# Substitutions in a minibinder against a helix-turn-helix protein

The target is a helix-turn-helix protein from *Nonomuraea wenchangensis*.

Target sequence: MSDNAPAKPFLDLVEATLAEMGRTKTWLSQRSNVSRATINNWAHQPRTPQSASVIAVAEALGIDQRRALRLAGLPSTGSTPETVPPDLSSMPLPALAERLHHLSEELDRVAAELARRPSA

Starting binder sequence: SNYISNEELRRLMRSVARRAARDVEILRNKLHDLPLAYKFFNLLIPATEVMAEIYARTRDPEILELYMEVHRIKDYFEELLDEAQ

Every structure and binding effect described here is a computed prediction, and none has been measured.

## Leucine in place of His32

Would leucine in place of His32 make the binder better? Probably not; predicted binding looks unchanged. This binder loop residue rests against the target's Ser119 with either side chain, so the more hydrophobic leucine finds no new partner. The starting design remains the template, the best design so far, on which each variant is built.

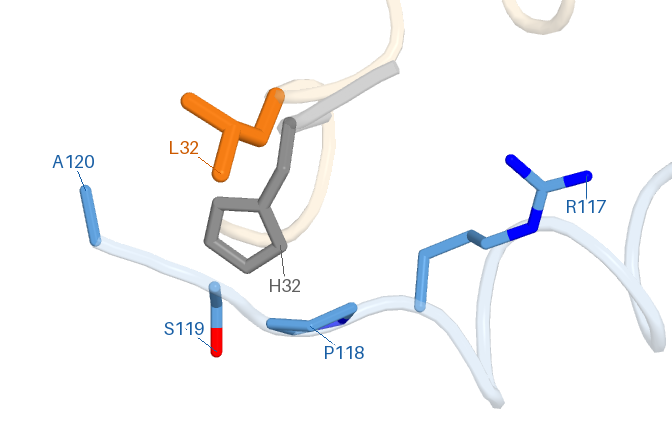
Leucine (orange) in place of the binder's His32 (gray), with target residues Arg117, Pro118, Ser119 and Ala120 in blue. In every panel, a dashed line is a polar contact in that particular model; the text goes by what most predictions agree on, which may be fewer bonds.

## Methionine in place of Phe40

Is binding preserved, improved or reduced with methionine in place of Phe40? Preserved, the prediction says. From the binder's second helix, phenylalanine lies against the target's Leu107, Val110 and Ala111. Methionine keeps these partners and reaches Leu114, while binder residues Lys30, Ala37 and Ala47 lose packing. A flexible hydrophobic chain seems to serve about as well as the ring, and the template keeps Phe40.

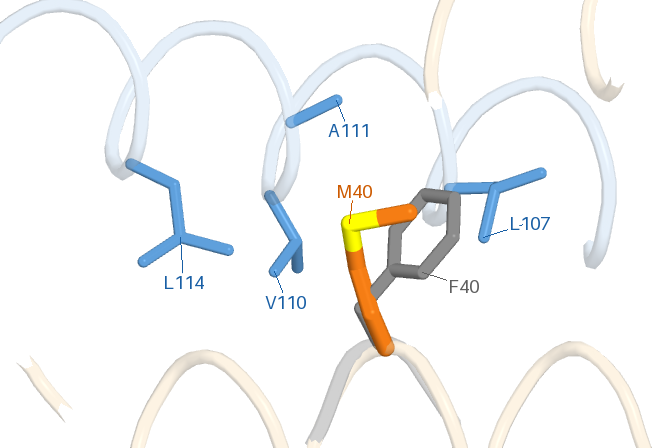
Methionine in place of Phe40, beside the target's Leu107, Val110, Ala111 and Leu114.

## Serine in place of Leu27, leucine in place of Glu78

Does serine in place of Leu27, with leucine in place of Glu78, weaken or strengthen binding? Neither; it is predicted to hold steady. In the binder's first helix, the small serine still touches target Leu114 but gives up Ala111 and Ala115. The binder's Ile26 takes these over, perhaps compensating. In the third helix, Leu78 trades a hydrogen bond to target Ser35 for contact with target Ala37. Neither substitution is kept.

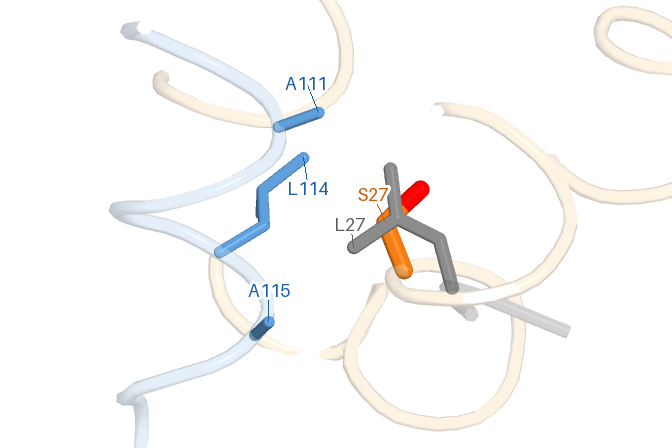
Serine in place of Leu27, with the target's Ala111, Leu114 and Ala115.

## Isoleucine in place of Leu12, lysine in place of Leu43

If you tried isoleucine in place of Leu12 and lysine in place of Leu43, what would you anticipate? Essentially no change is predicted. In the first helix, Leu12 nestles against the target's Ala97, Leu100 and His101, whereas isoleucine only grazes Ala97 and Leu100. In the second, Lys43 loses target Val110 but forms a salt bridge with Glu106. Loss and gain may cancel, or both may be minor. The template stands.

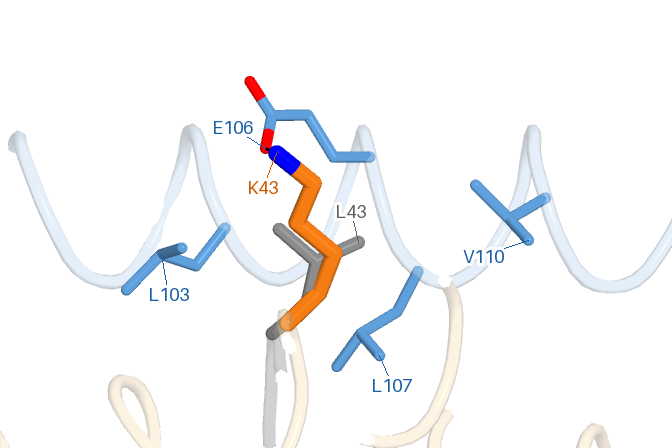
Lysine in place of Leu43, among the target's Leu103, Glu106, Leu107 and Val110.

## Tryptophan in place of Phe40

Would tryptophan in place of Phe40 improve the binder? Probably not; modelled binding looks the same. The larger ring still covers the target's Leu107, Val110 and Ala111, and adds a hydrogen bond to the Leu107 backbone. Together with the methionine variant, this suggests a patch that accepts several large hydrophobic shapes without much preference. Phe40 stays.

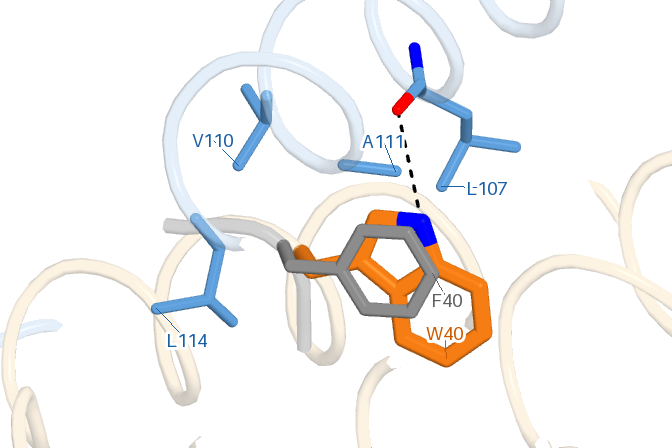
Tryptophan in place of Phe40, beside the target's Leu107, Val110, Ala111 and Leu114.

## Serine in place of both Asn2 and Pro35

With serine in place of both Asn2 and Pro35, is binding preserved, improved or reduced? It is expected to be preserved. Position 2, in the binder's opening loop, only brushes target Pro94 before and after. Pro35, early in the second helix, leans on target His44, while serine makes no lasting contact there. That packing appears dispensable, and the template is unchanged.

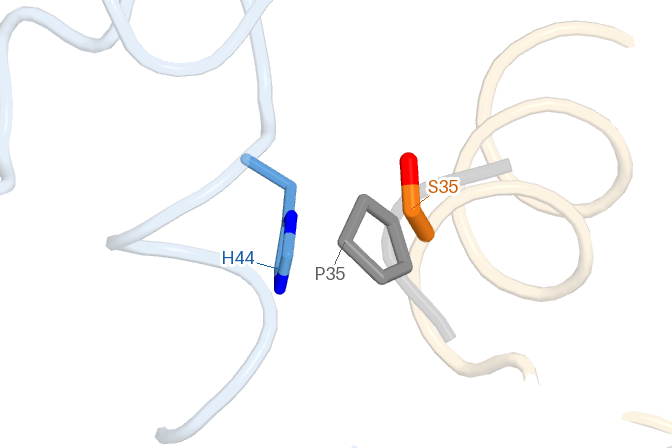
Serine in place of Pro35, with the target's His44.

## Arginine in place of Lys30, isoleucine in place of Asp33

Do arginine in place of Lys30 and isoleucine in place of Asp33 weaken or strengthen binding? Neither, by the prediction. Both sit in the loop after the binder's first helix. Where lysine simply touches target Ala115, arginine hydrogen-bonds to the backbone of Leu114, Ala115 and Arg117. Isoleucine gains contact with target Leu114 but forfeits aspartate's salt bridge to Arg117. The extra hydrogen bonds may merely offset that loss, and neither substitution goes forward.

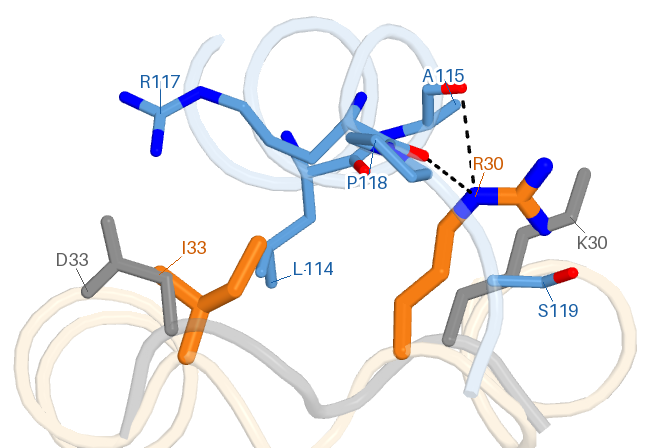
Arginine in place of Lys30 and isoleucine in place of Asp33, near the target's Leu114, Ala115, Arg117 and Ser119.

## Aspartate in place of Gln85

What would you anticipate from aspartate in place of Gln85? An improvement is predicted. At the binder's C-terminus, glutamine hardly reaches the target's Arg36. Aspartate settles against target Asn40 and hydrogen-bonds to it, while its backbone bonds to Arg36. A short, negatively charged hydrogen-bond acceptor plausibly suits this polar patch with its nearby arginine, securing a loosely engaged chain end. This variant becomes the template.

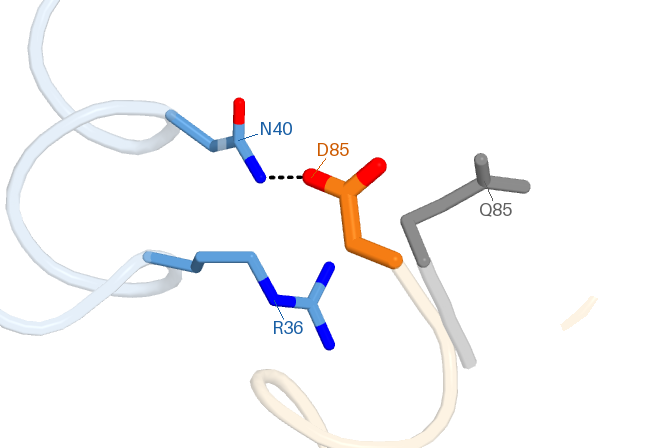
Aspartate in place of Gln85, with the target's Arg36 and Asn40.

## Glutamine in place of Arg57

Would glutamine in place of Arg57 make this new template better? Probably not; computed binding looks unchanged. From the second helix, arginine hydrogen-bonds to the target backbone at Leu88, Ser89 and Met91. The shorter glutamine retains only the bond to Met91, but still touches target Leu93, as the binder's Thr58 now does too. Arginine's wider network seems inessential, though Arg57 remains in the template.

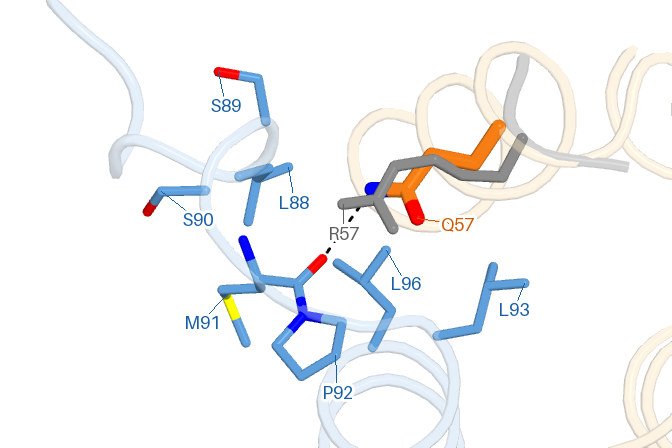
Glutamine in place of Arg57, alongside the target's Leu88, Ser89, Met91 and Leu93.

## Asparagine in place of Asp23, glutamine in place of Arg57

Is binding preserved, improved or reduced when asparagine in place of Asp23 joins glutamine in place of Arg57? Preserved, as modelled. Asp23, in the binder's first helix, sits close to the target's similarly charged Asp108. Asparagine turns that pairing into a hydrogen bond, and Gln57 behaves as it does alone. Relieving the apparent repulsion brings no evident gain, so neither substitution is adopted.

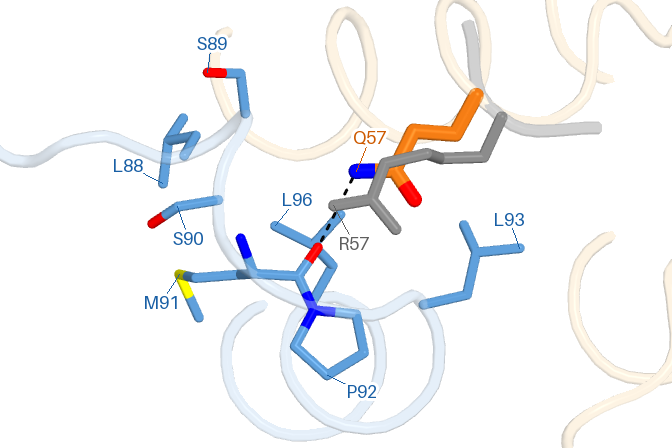
Glutamine in place of Arg57 in this paired variant, with the target's Leu88, Ser89, Met91 and Leu93.

## Lysine in place of Asp23

Does lysine in place of Asp23 weaken or strengthen binding? Neither; the prediction is steady. Reversing the charge creates a salt bridge with target Asp108 and preserves contact with Ala111. Negative, neutral and positive side chains thus fare alike here, perhaps because surrounding water screens the charges. The template keeps Asp23.

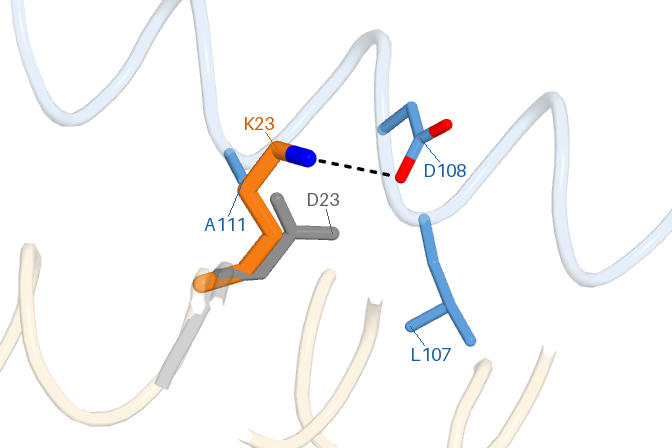
Lysine in place of Asp23, near the target's Leu107, Asp108 and Ala111.

## Lysine in place of Leu44

If you put lysine in place of Leu44, what outcome would you expect? A large decline in predicted binding. Leu44, in the binder's second helix, meets the target's hydrophobic Leu107. The variant cannot be placed reliably on the target, so its contacts are unknown. Burying a charge among nonpolar side chains is costly, and could disturb either the interface or the binder's own fold. Leu44 is retained.

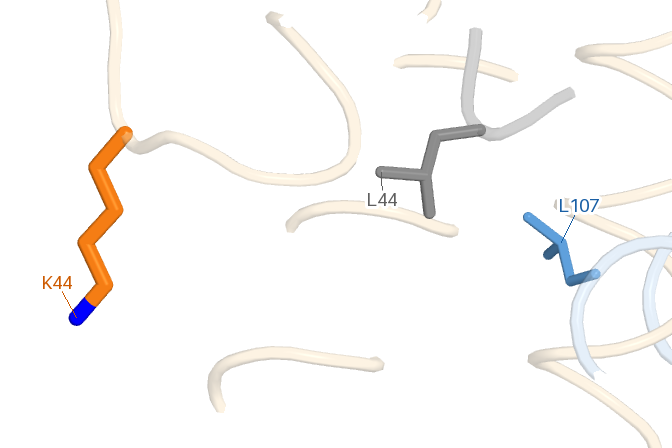
Lysine in place of Leu44, overlaid on the template's pose beside the target's Leu107.

## Lysine in place of Arg19, glutamate in place of Asp82

Would lysine in place of Arg19 and glutamate in place of Asp82 make the binder better? Probably, yes; predicted binding improves. In the first helix, Lys19 keeps arginine's salt bridge to target Asp108, loses the one to Glu105 and gains a hydrogen bond to Ser104. In the third helix, Glu82 preserves aspartate's contacts and engages target Arg36 further, through packing, a salt bridge and a hydrogen bond to its backbone. The binder's Asp85 meanwhile loses its backbone bond to that arginine.

Glutamate's extra reach may be what helps, but neither substitution is tried alone, so the credit belongs to the pair. Both join Asp85 in the template.

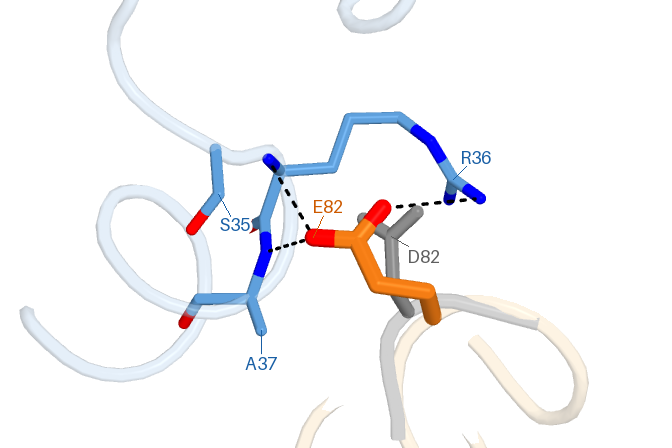
Glutamate in place of Asp82, with the target's Ser35, Arg36 and Ala37.

## Lysine in place of Ala47, glycine in place of Glu82

Is binding preserved, improved or reduced with lysine in place of Ala47 and glycine in place of Glu82? Reduced, according to the prediction. In the second helix, Ala47 touches target Leu103. Lysine also reaches the target's Leu100 and Leu107 and hydrogen-bonds to Ser104, but it brings a charge among leucines. Gly82 retains only its backbone bond to target Arg36, losing the salt bridge and packing, and glycine tends to destabilize helices. Either substitution could be responsible, and both are dropped.

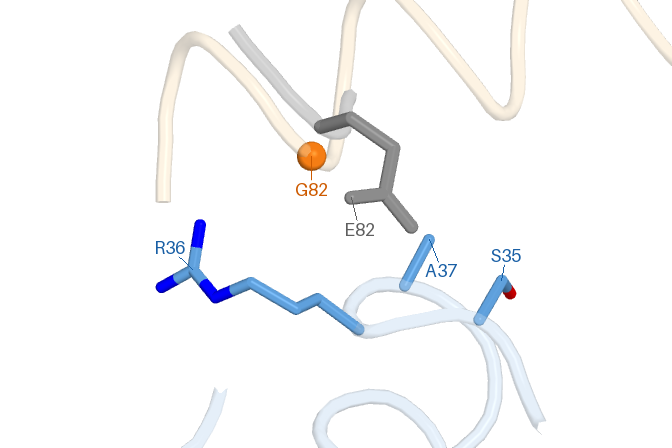
Glycine in place of Glu82, with the target's Ser35, Arg36 and Ala37.

## Histidine in place of Lys30, leucine in place of Ile54

Does histidine in place of Lys30, with leucine in place of Ile54, weaken or strengthen binding? Neither; computed binding stays level. In the loop, His30 lets go of target Ala115 and only skims Leu114. In the second helix, Leu54 holds target Leu96 but loses Leu93, which also slips away from the binder's Leu9. These contacts near the ends of the interface appear forgiving. The template stays as it is.

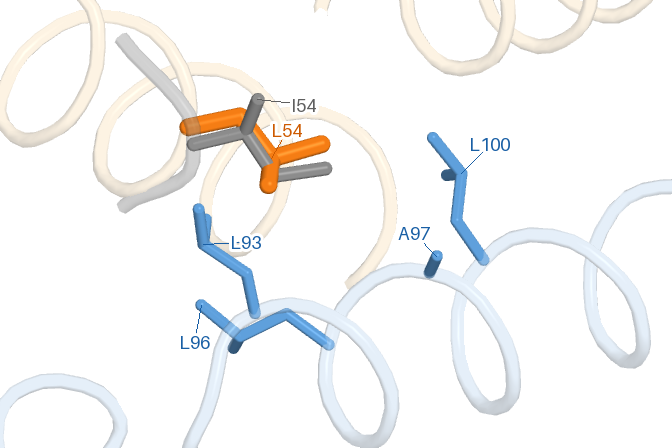
Leucine in place of Ile54, among the target's Leu93, Leu96, Ala97 and Leu100.

## Threonine in place of Val50

If you tried threonine in place of Val50, what would you anticipate? Essentially no change in predicted binding. This second-helix valine fits against the target's Leu88, Leu96, Arg99 and Leu100. Threonine, similar in shape but bearing a hydroxyl, loses Leu88 and hydrogen-bonds to Arg99, possibly an even trade. Val50 is kept.

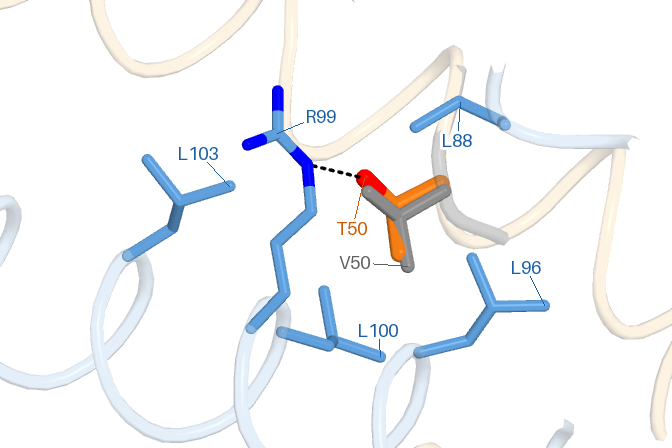
Threonine in place of Val50, among the target's Leu88, Leu96, Arg99 and Leu100.

## What this target wants from a binder

The best design overall carries lysine in place of Arg19, glutamate in place of Asp82 and aspartate in place of Gln85, and is predicted to bind better than the starting design.

Final binder sequence: SNYISNEELRRLMRSVARKAARDVEILRNKLHDLPLAYKFFNLLIPATEVMAEIYARTRDPEILELYMEVHRIKDYFEELLEEAD

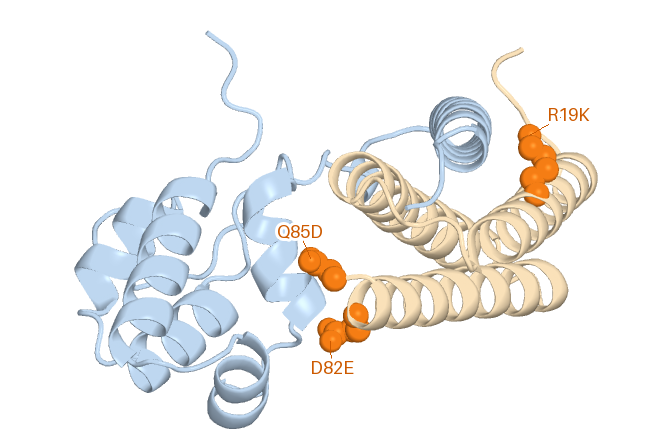
The final complex, with the target pale blue, the binder pale orange and the side chains that differ from the start as orange spheres.

The predictions favor a hydrophobic face along the target's long helix, from Leu93 to Ala115. The binder supplies it through Leu12 and Val16 in its first helix and Leu36, Phe40, Leu44, Ala47, Val50, Met51 and Ile54 in its second. Leucine is strongly preferred to lysine at position 44, whereas position 40 accepts phenylalanine, methionine or tryptophan. Polar groups can be tolerated where they find a partner, as the binder's Lys43 and Thr50 do.

The predicted gains come at polar sites: aspartate at binder position 85, facing target Asn40, and, as a pair, glutamate at 82, facing target Arg36, with lysine at 19, facing target Ser104 and Asp108.

What is best avoided? The predictions argue against lysine at binder position 44 above all, and against combining lysine at 47 with glycine at 82. They also give little reason to chase every possible bond, since variants with new hydrogen bonds or salt bridges at positions 23, 30, 40, 43 and 50 leave expected binding about where it was.